Designing a nanobody against a polyketide cyclase

The binder covers a surface made mostly of beta strands on a polyketide cyclase from Pseudomonadota, where valines, alanines and serines lie among several arginines. No binder here has been made or assayed, so all structures and outcomes are computed.

The target sequence, possibly a single domain, is: MSQRRITLVMPASAAQTFEAFHNHSVRMQWDTLLSRAGVEGGGSHPYKNAITFNQGRGWKRYFAMRTRFVNYVPAKVAAAVLVEPAGWFDGWSASMRHRDLDNATSELIYTFNVRLRPRWLGWLLDPLANRLFEHETRQRFAAMAEYLRRHPINSHEKSPDL

The starting nanobody is: EVQLQASGGGLVQPGGSLRLSCAASGIISRNTMLSWYRQAPGKQREVVATIVGDAFTDYQDSVEGRFTISRDMAKNTVYLQMNSLKPEDTAVYFCNARDVRPPDVEYWGQGTQVTVSS

Structure prediction before any mutation:
Amino acid sequence: MSQRRITLVMPASAAQTFEAFHNHSVRMQWDTLLSRAGVEGGGSHPYKNAITFNQGRGWKRYFAMRTRFVNYVPAKVAAAVLVEPAGWFDGWSASMRHRDLDNATSELIYTFNVRLRPRWLGWLLDPLANRLFEHETRQRFAAMAEYLRRHPINSHEKSPDL
Amino acid sequence: EVQLQASGGGLVQPGGSLRLSCAASGIISRNTMLSWYRQAPGKQREVVATIVGDAFTDYQDSVEGRFTISRDMAKNTVYLQMNSLKPEDTAVYFCNARDVRPPDVEYWGQGTQVTVSS
Repeated sequence: MSQRRITLVMPASAAQTFEAFHNHSVRMQWDTLLSRAGVEGGGSHPYKNAITFNQGRGWKRYFAMRTRFVNYVPAKVAAAVLVEPAGWFDGWSASMRHRDLDNATSELIYTFNVRLRPRWLGWLLDPLANRLFEHETRQRFAAMAEYLRRHPINSHEKSPDL
Repeated sequence: EVQLQASGGGLVQPGGSLRLSCAASGIISRNTMLSWYRQAPGKQREVVATIVGDAFTDYQDSVEGRFTISRDMAKNTVYLQMNSLKPEDTAVYFCNARDVRPPDVEYWGQGTQVTVSS
């Protein structure tokens, strides 16, 4: 198994953290590694079995990754897998889970795996790719944490949008 | 068509262990997502553990560290090793298979009852 795991404490509730990451309108405000992201068929939020796309910057904007959400429970878990190879990626999967620690902080657990192509070089390429993806992902989570600190919501109960 | 047969349920004391198995008839690839779900009386069915290929696993928070999902590619079988069982783990457990690629086709096994009681 070549799965990697990132565990962090976020300066916001599980619900706030989940929203900041999975609401594409909000995510584009803090995630400087993306040029475009969205849900196929429209909307700002994924849902179970939704296909989403993410485009990188520069020359990578030609190769959007399409991922299917195989699990999606707001404020608790989102898990997605790459639908088809894209650029160098032969496969990608990730799970993001949230647990409230107190009124103002939460634990984020992110588990992922990257597979590059060609597969006959996987023994060399995959460990490097997973290290690089982890490094980029930790930077992305640091940016999200900073966004959350600047946009605090008091320990007041969250209401459904009206 | 894929058919799934789950087994291994039963009655066990708290702190005990069970191993659930789900054998598949038909072709299961590395792109097949295999999951265990459970449904307790009066509750909605929930995902417990998921394995994609042989490299990615994901667990519900309440079972992390206690349950282990695995697969045997040669036997076309997925397992759920359940340790340190608690009364709250009492449910009907279902195995599930889904291809991550379109078209979205999902297969369910029959449930197997797990009962944890003192």

Numbering is sequential along each chain and follows no antibody scheme. Every replacement is in the binder, and each design is built on and compared with the running best, initially the starting nanobody.

The first design, F56L/R101L, ranks lower. Binder F56, in CDR2, originally rests on target S93 and A94, while R101, in CDR3, lies against target V83. With both leucines present, the binder has no reliable modelled placement, and either replacement could be responsible.

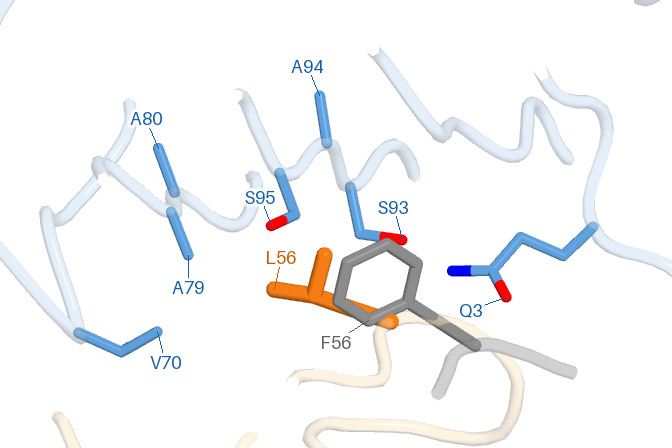
F56L near target Q3, V70, A79 and S93, with the old side chain gray, the new one orange and target residues blue. Throughout, dashed lines are the polar contacts of just the one model drawn; the text follows the consensus of the predictions, so the two can differ.

R101Y on its own is predicted to diminish binding. Tyrosine might seem a reasonable partner for target V83, but it removes a positive charge and puts a rigid ring where a flexible chain was. No dependable pose emerges to show whether either difference matters.

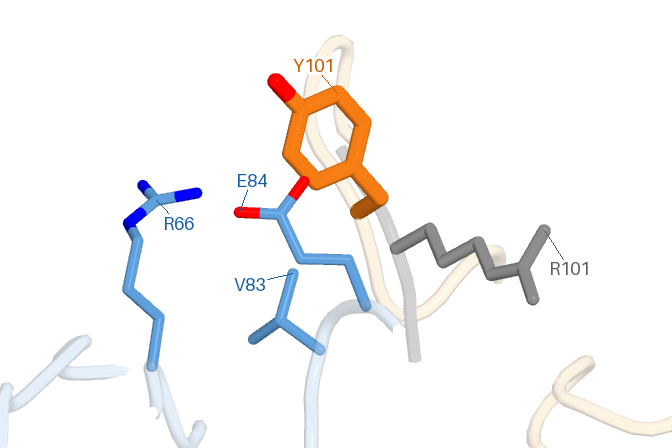
R101Y beside target R66, V83 and E84.

With D58N/R101Y, the modelled interaction gets weaker. Binder D58, in CDR2, hydrogen-bonds to target S95 and forms a salt bridge with R97, which neutral asparagine cannot do. The placement is again uncertain, and since R101Y is unfavorable alone, the cost of D58N is unknown.

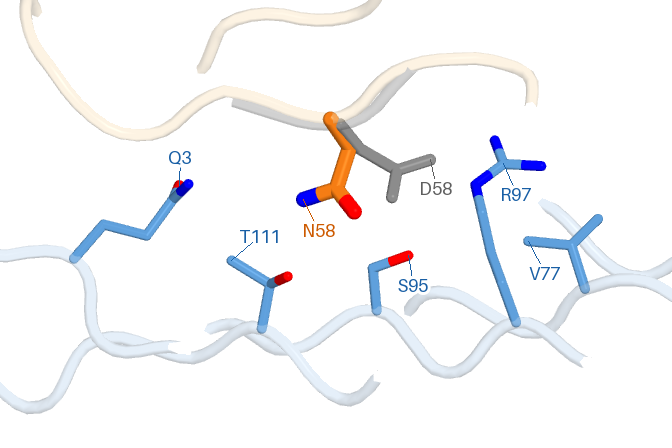
D58N, overlaid on the earlier pose, near target S95 and R97.

F56H/R98P brings a predicted loss. Histidine makes the ring beside target S93 and A94 more polar. Proline constrains the CDR3 backbone and removes R98, which packs against and hydrogen-bonds to target N49. Without a trustworthy pose, these remain only possible causes, and the starting nanobody is still the running best.

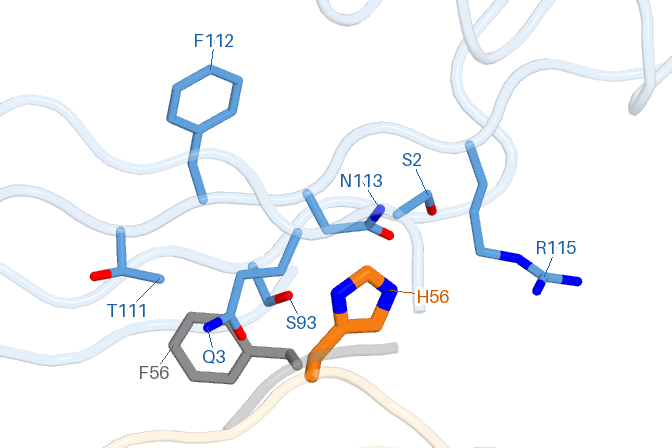
F56H, overlaid on the earlier pose, near target Q3, S93, T111 and N113.

F56L alone ranks higher and becomes the running best. The leucine leaves target S93 and A94 for V70, A79 and V81, a nonpolar patch that plausibly suits a branched aliphatic side chain. Nearby, the backbone of binder A55 gains a hydrogen bond to target Q3, and binder D58 gains one to target N71. The comparison also implicates R101L in the first design's loss.

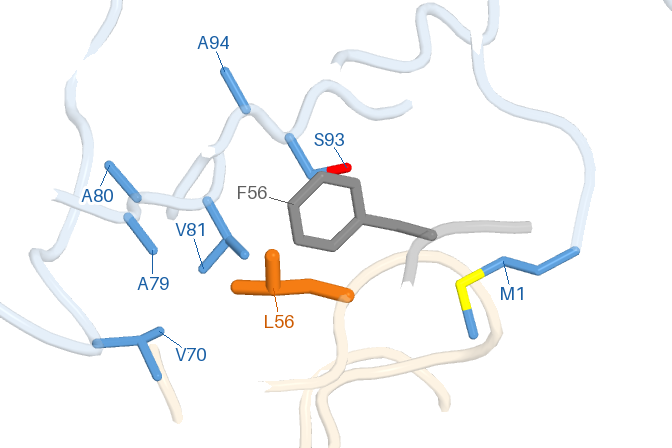
F56L among target V70, A79, V81, S93 and A94.

T57L/R98K is predicted to boost binding, and both replacements are carried forward. In CDR2, T57 only grazes target M1, whereas L57 settles across A79, S93, A94 and S95, whose small side chains probably leave room for it. In CDR3, R98 sits near the like-charged target R68, while K98 hydrogen-bonds to N49. The pose shifts, and binder L56 gives up target V70 and A79 and now meets Q3. Better packing and reduced repulsion are both plausible, but cannot be separated.

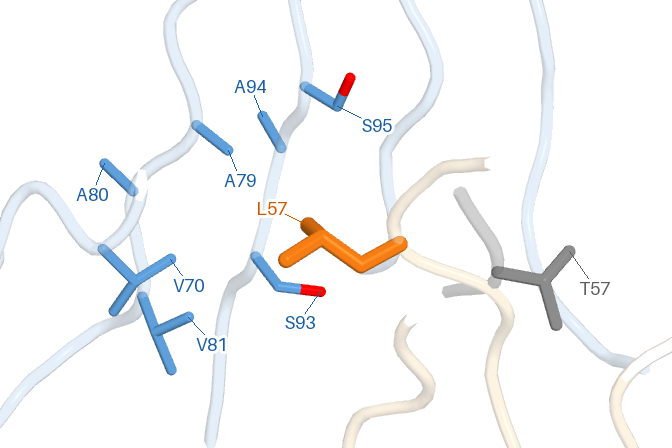
T57L near target A79, S93, A94 and S95, with the old binder overlaid on the new pose.

M33V gives a predicted gain and joins the running best. This CDR1 position trades methionine's contact with target V70 for valine's contact with V81. A short, less flexible side chain may fit more easily against this nonpolar patch.

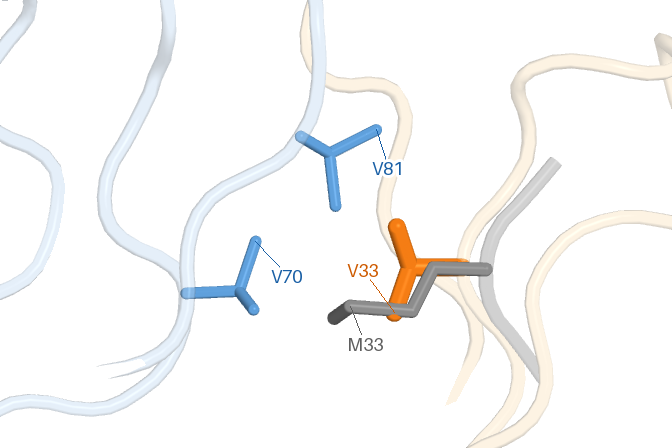
M33V beside target V70 and V81.

For R30S/T32Y, the modelled interaction gets weaker. Binder R30, in CDR1, forms a salt bridge with target D90, although it also lies near the positive R115. Serine keeps no lasting contact, and position 32 makes none as either threonine or tyrosine. Binder L57 also loses target S95, and binder V100 stops packing on R68. The salt bridge may be worth the nearby repulsion, though R30S is not tested alone.

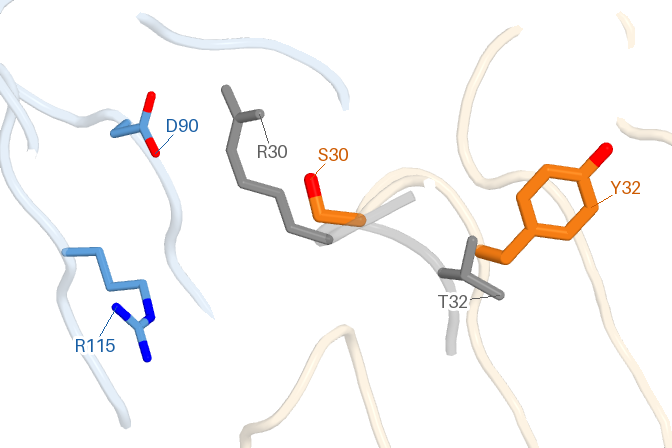
R30S/T32Y with target D90 and R115.

R101Y/P102Y ranks far lower. Y101 lies on target V83 just as arginine does, so that contact cannot explain the drop. P102 only brushes target I51, R66, R68 and V83, and Y102 finds no stable partner. Elsewhere, binder V33 leaves target V81, E64 loses its salt bridge to target R97, and K98 loses its bond to target N49. Removing the proline may reshape CDR3, although R101Y is already unfavorable by itself in the starting nanobody.

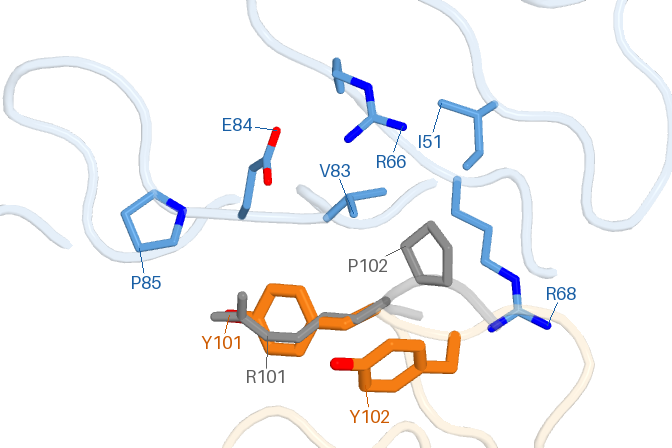
R101Y/P102Y near target I51, R66, R68 and V83.

V33F/Y59R produces a large predicted loss. F33 reaches target R68 and V70 as well as V81, yet touching more residues need not mean fitting better. In CDR2, the backbone of Y59 hydrogen-bonds to target R97, whereas R59 hardly meets it and brings a like charge. Binder A55, L57 and D58 lose packing on target N113, S95 and R97, respectively. Crowding, repulsion or both could be the cause.

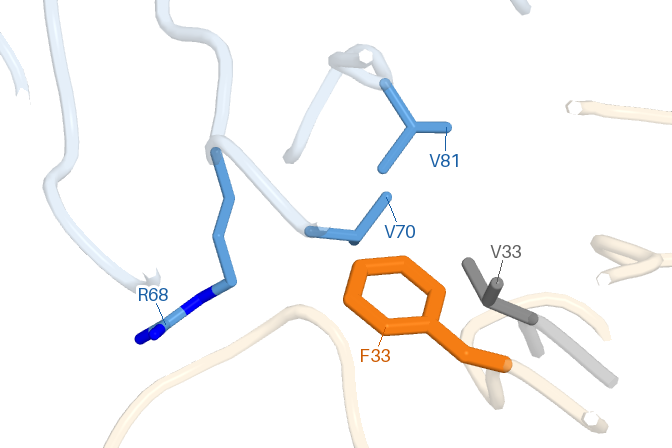
V33F against target R68, V70 and V81.

D99R is predicted to diminish binding. The CDR3 aspartate has no persistent target contact, and the arginine only skims target R68, while neighboring binder V100 stops packing on that residue. Reversing the charge near R68 probably disturbs the loop, so even a residue without contacts can matter.

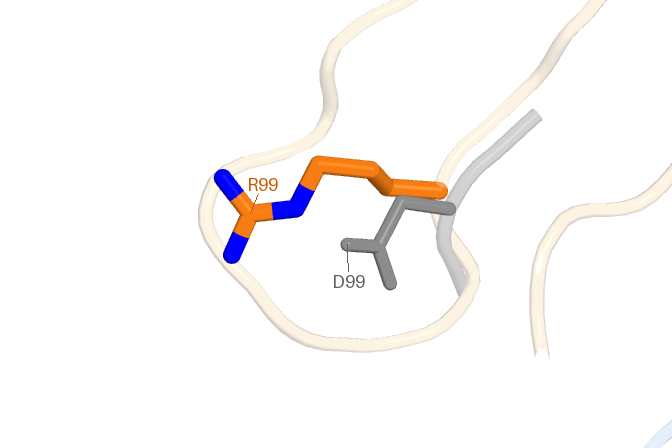
D99R, with no target residue close enough to be drawn.

With I28L/D104Y, the modelled interaction gets stronger, and the pair enters the running best. Position 28, in CDR1, has no stable target contact before or after. In CDR3, D104 packs on target R68 and forms a salt bridge with it, while Y104 gives up the bridge and lies against both R68 and N49. An aromatic ring can pack well on such flat polar groups, making it the likelier contributor, though it is not isolated. Binder K98 exchanges its bond to target N49 for packing on V70, and binder R101 leaves target V83.

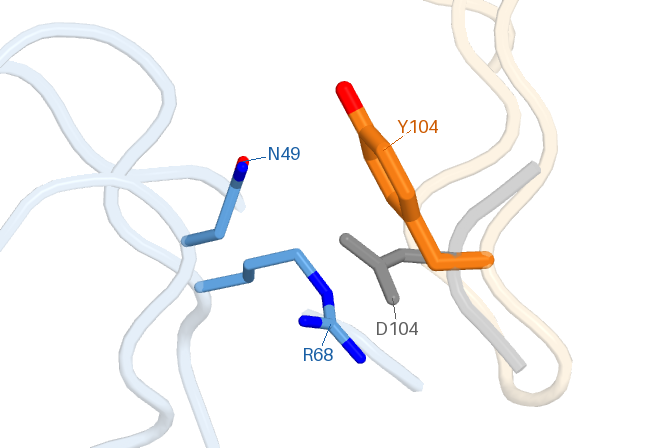
D104Y against target N49 and R68.

L57G/Y104L ranks lower. L104 still contacts target N49 and R68, but glycine has no side chain to cover A79, S93, A94 and S95. The pose shifts, and binder V33 and A55 lose target V81 and N113, despite a new salt bridge from binder D54 to target R115. The vacated patch is the more obvious suspect, though losing the ring may also count.

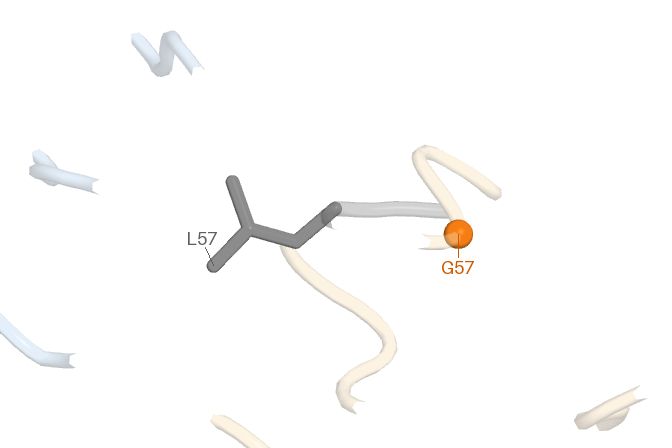
L57G, with the old binder overlaid on the new pose and no target residue close enough to be drawn.

P102M/Y104W comes out as a predicted loss. Methionine lacks even proline's light touch on target R68 and V83, and tryptophan fails to hold tyrosine's place on N49 and R68. Binder V33 and V52 also come away from target V81 and S93. The larger ring may not fit, or the loop may need its proline.

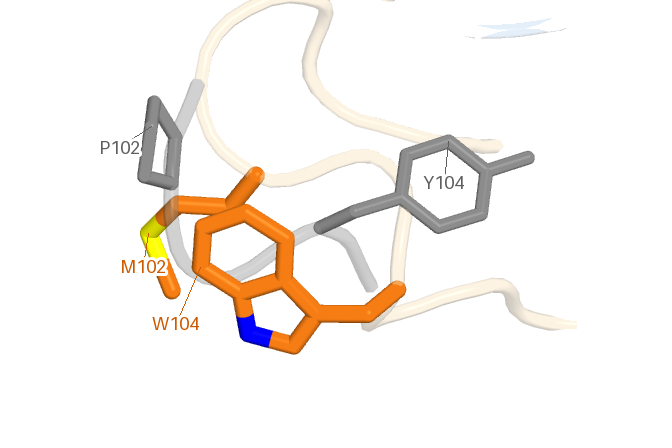
P102M/Y104W, with the old binder overlaid on the new pose and no target residue close enough to be drawn.

V100D weakens the modelled interaction. In CDR3, V100 packs on target R68 and V81 and hydrogen-bonds to R68 through its backbone. Aspartate could in principle pair with that arginine, but scarcely reaches it, and binder V33 and V52 again lose target V81 and S93. A charge is probably poorly suited to a position against nonpolar V81.

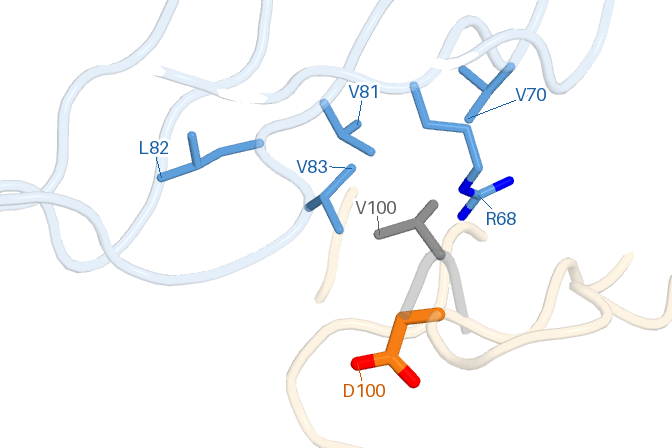
V100D near target R68, V70, V81 and V83.

The best design overall carries I28L/M33V/F56L/T57L/R98K/D104Y. It ranks far higher than the start, and its interface is predicted with confidence.

Its sequence is: EVQLQASGGGLVQPGGSLRLSCAASGILSRNTVLSWYRQAPGKQREVVATIVGDALLDYQDSVEGRFTISRDMAKNTVYLQMNSLKPEDTAVYFCNAKDVRPPYVEYWGQGTQVTVSS

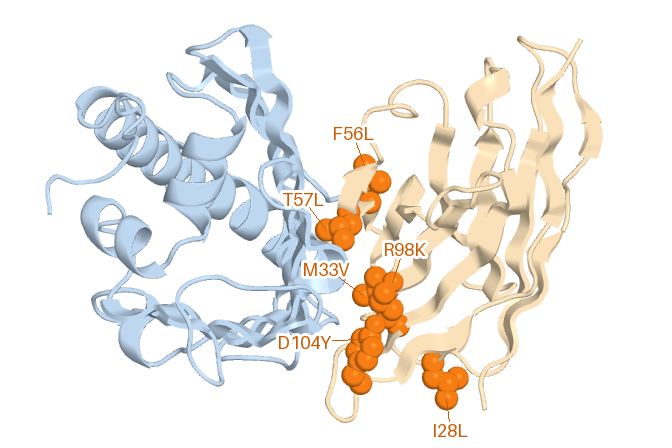
The final complex, with the target pale blue, the binder pale orange and side chains that differ from the start as orange spheres.

The predictions favor modest aliphatic side chains over the middle of this surface: binder V33, V52 and V100 around target V81, and L57 across target A79 and S93 to S95. Leucine is preferred to phenylalanine at binder position 56, beside target Q3. At the charged margins, the favored design sets acidic D58, D61 and E64 against target R97, with D58 and E64 also reaching R5, and pairs binder R30 with target D90. It places K98 on target V70 and Y104 on target N49 and R68, and keeps backbone hydrogen bonds from Y59 to target R97 and from V100 to target R68.

The predictions disfavor arginine at binder position 99, aspartate at 100 and tyrosine at 101. More tentatively, because these replacements come only in pairs, they argue against a bulky ring at 33, glycine at 57, arginine at 59, tryptophan at 104, and removing R30 or P102.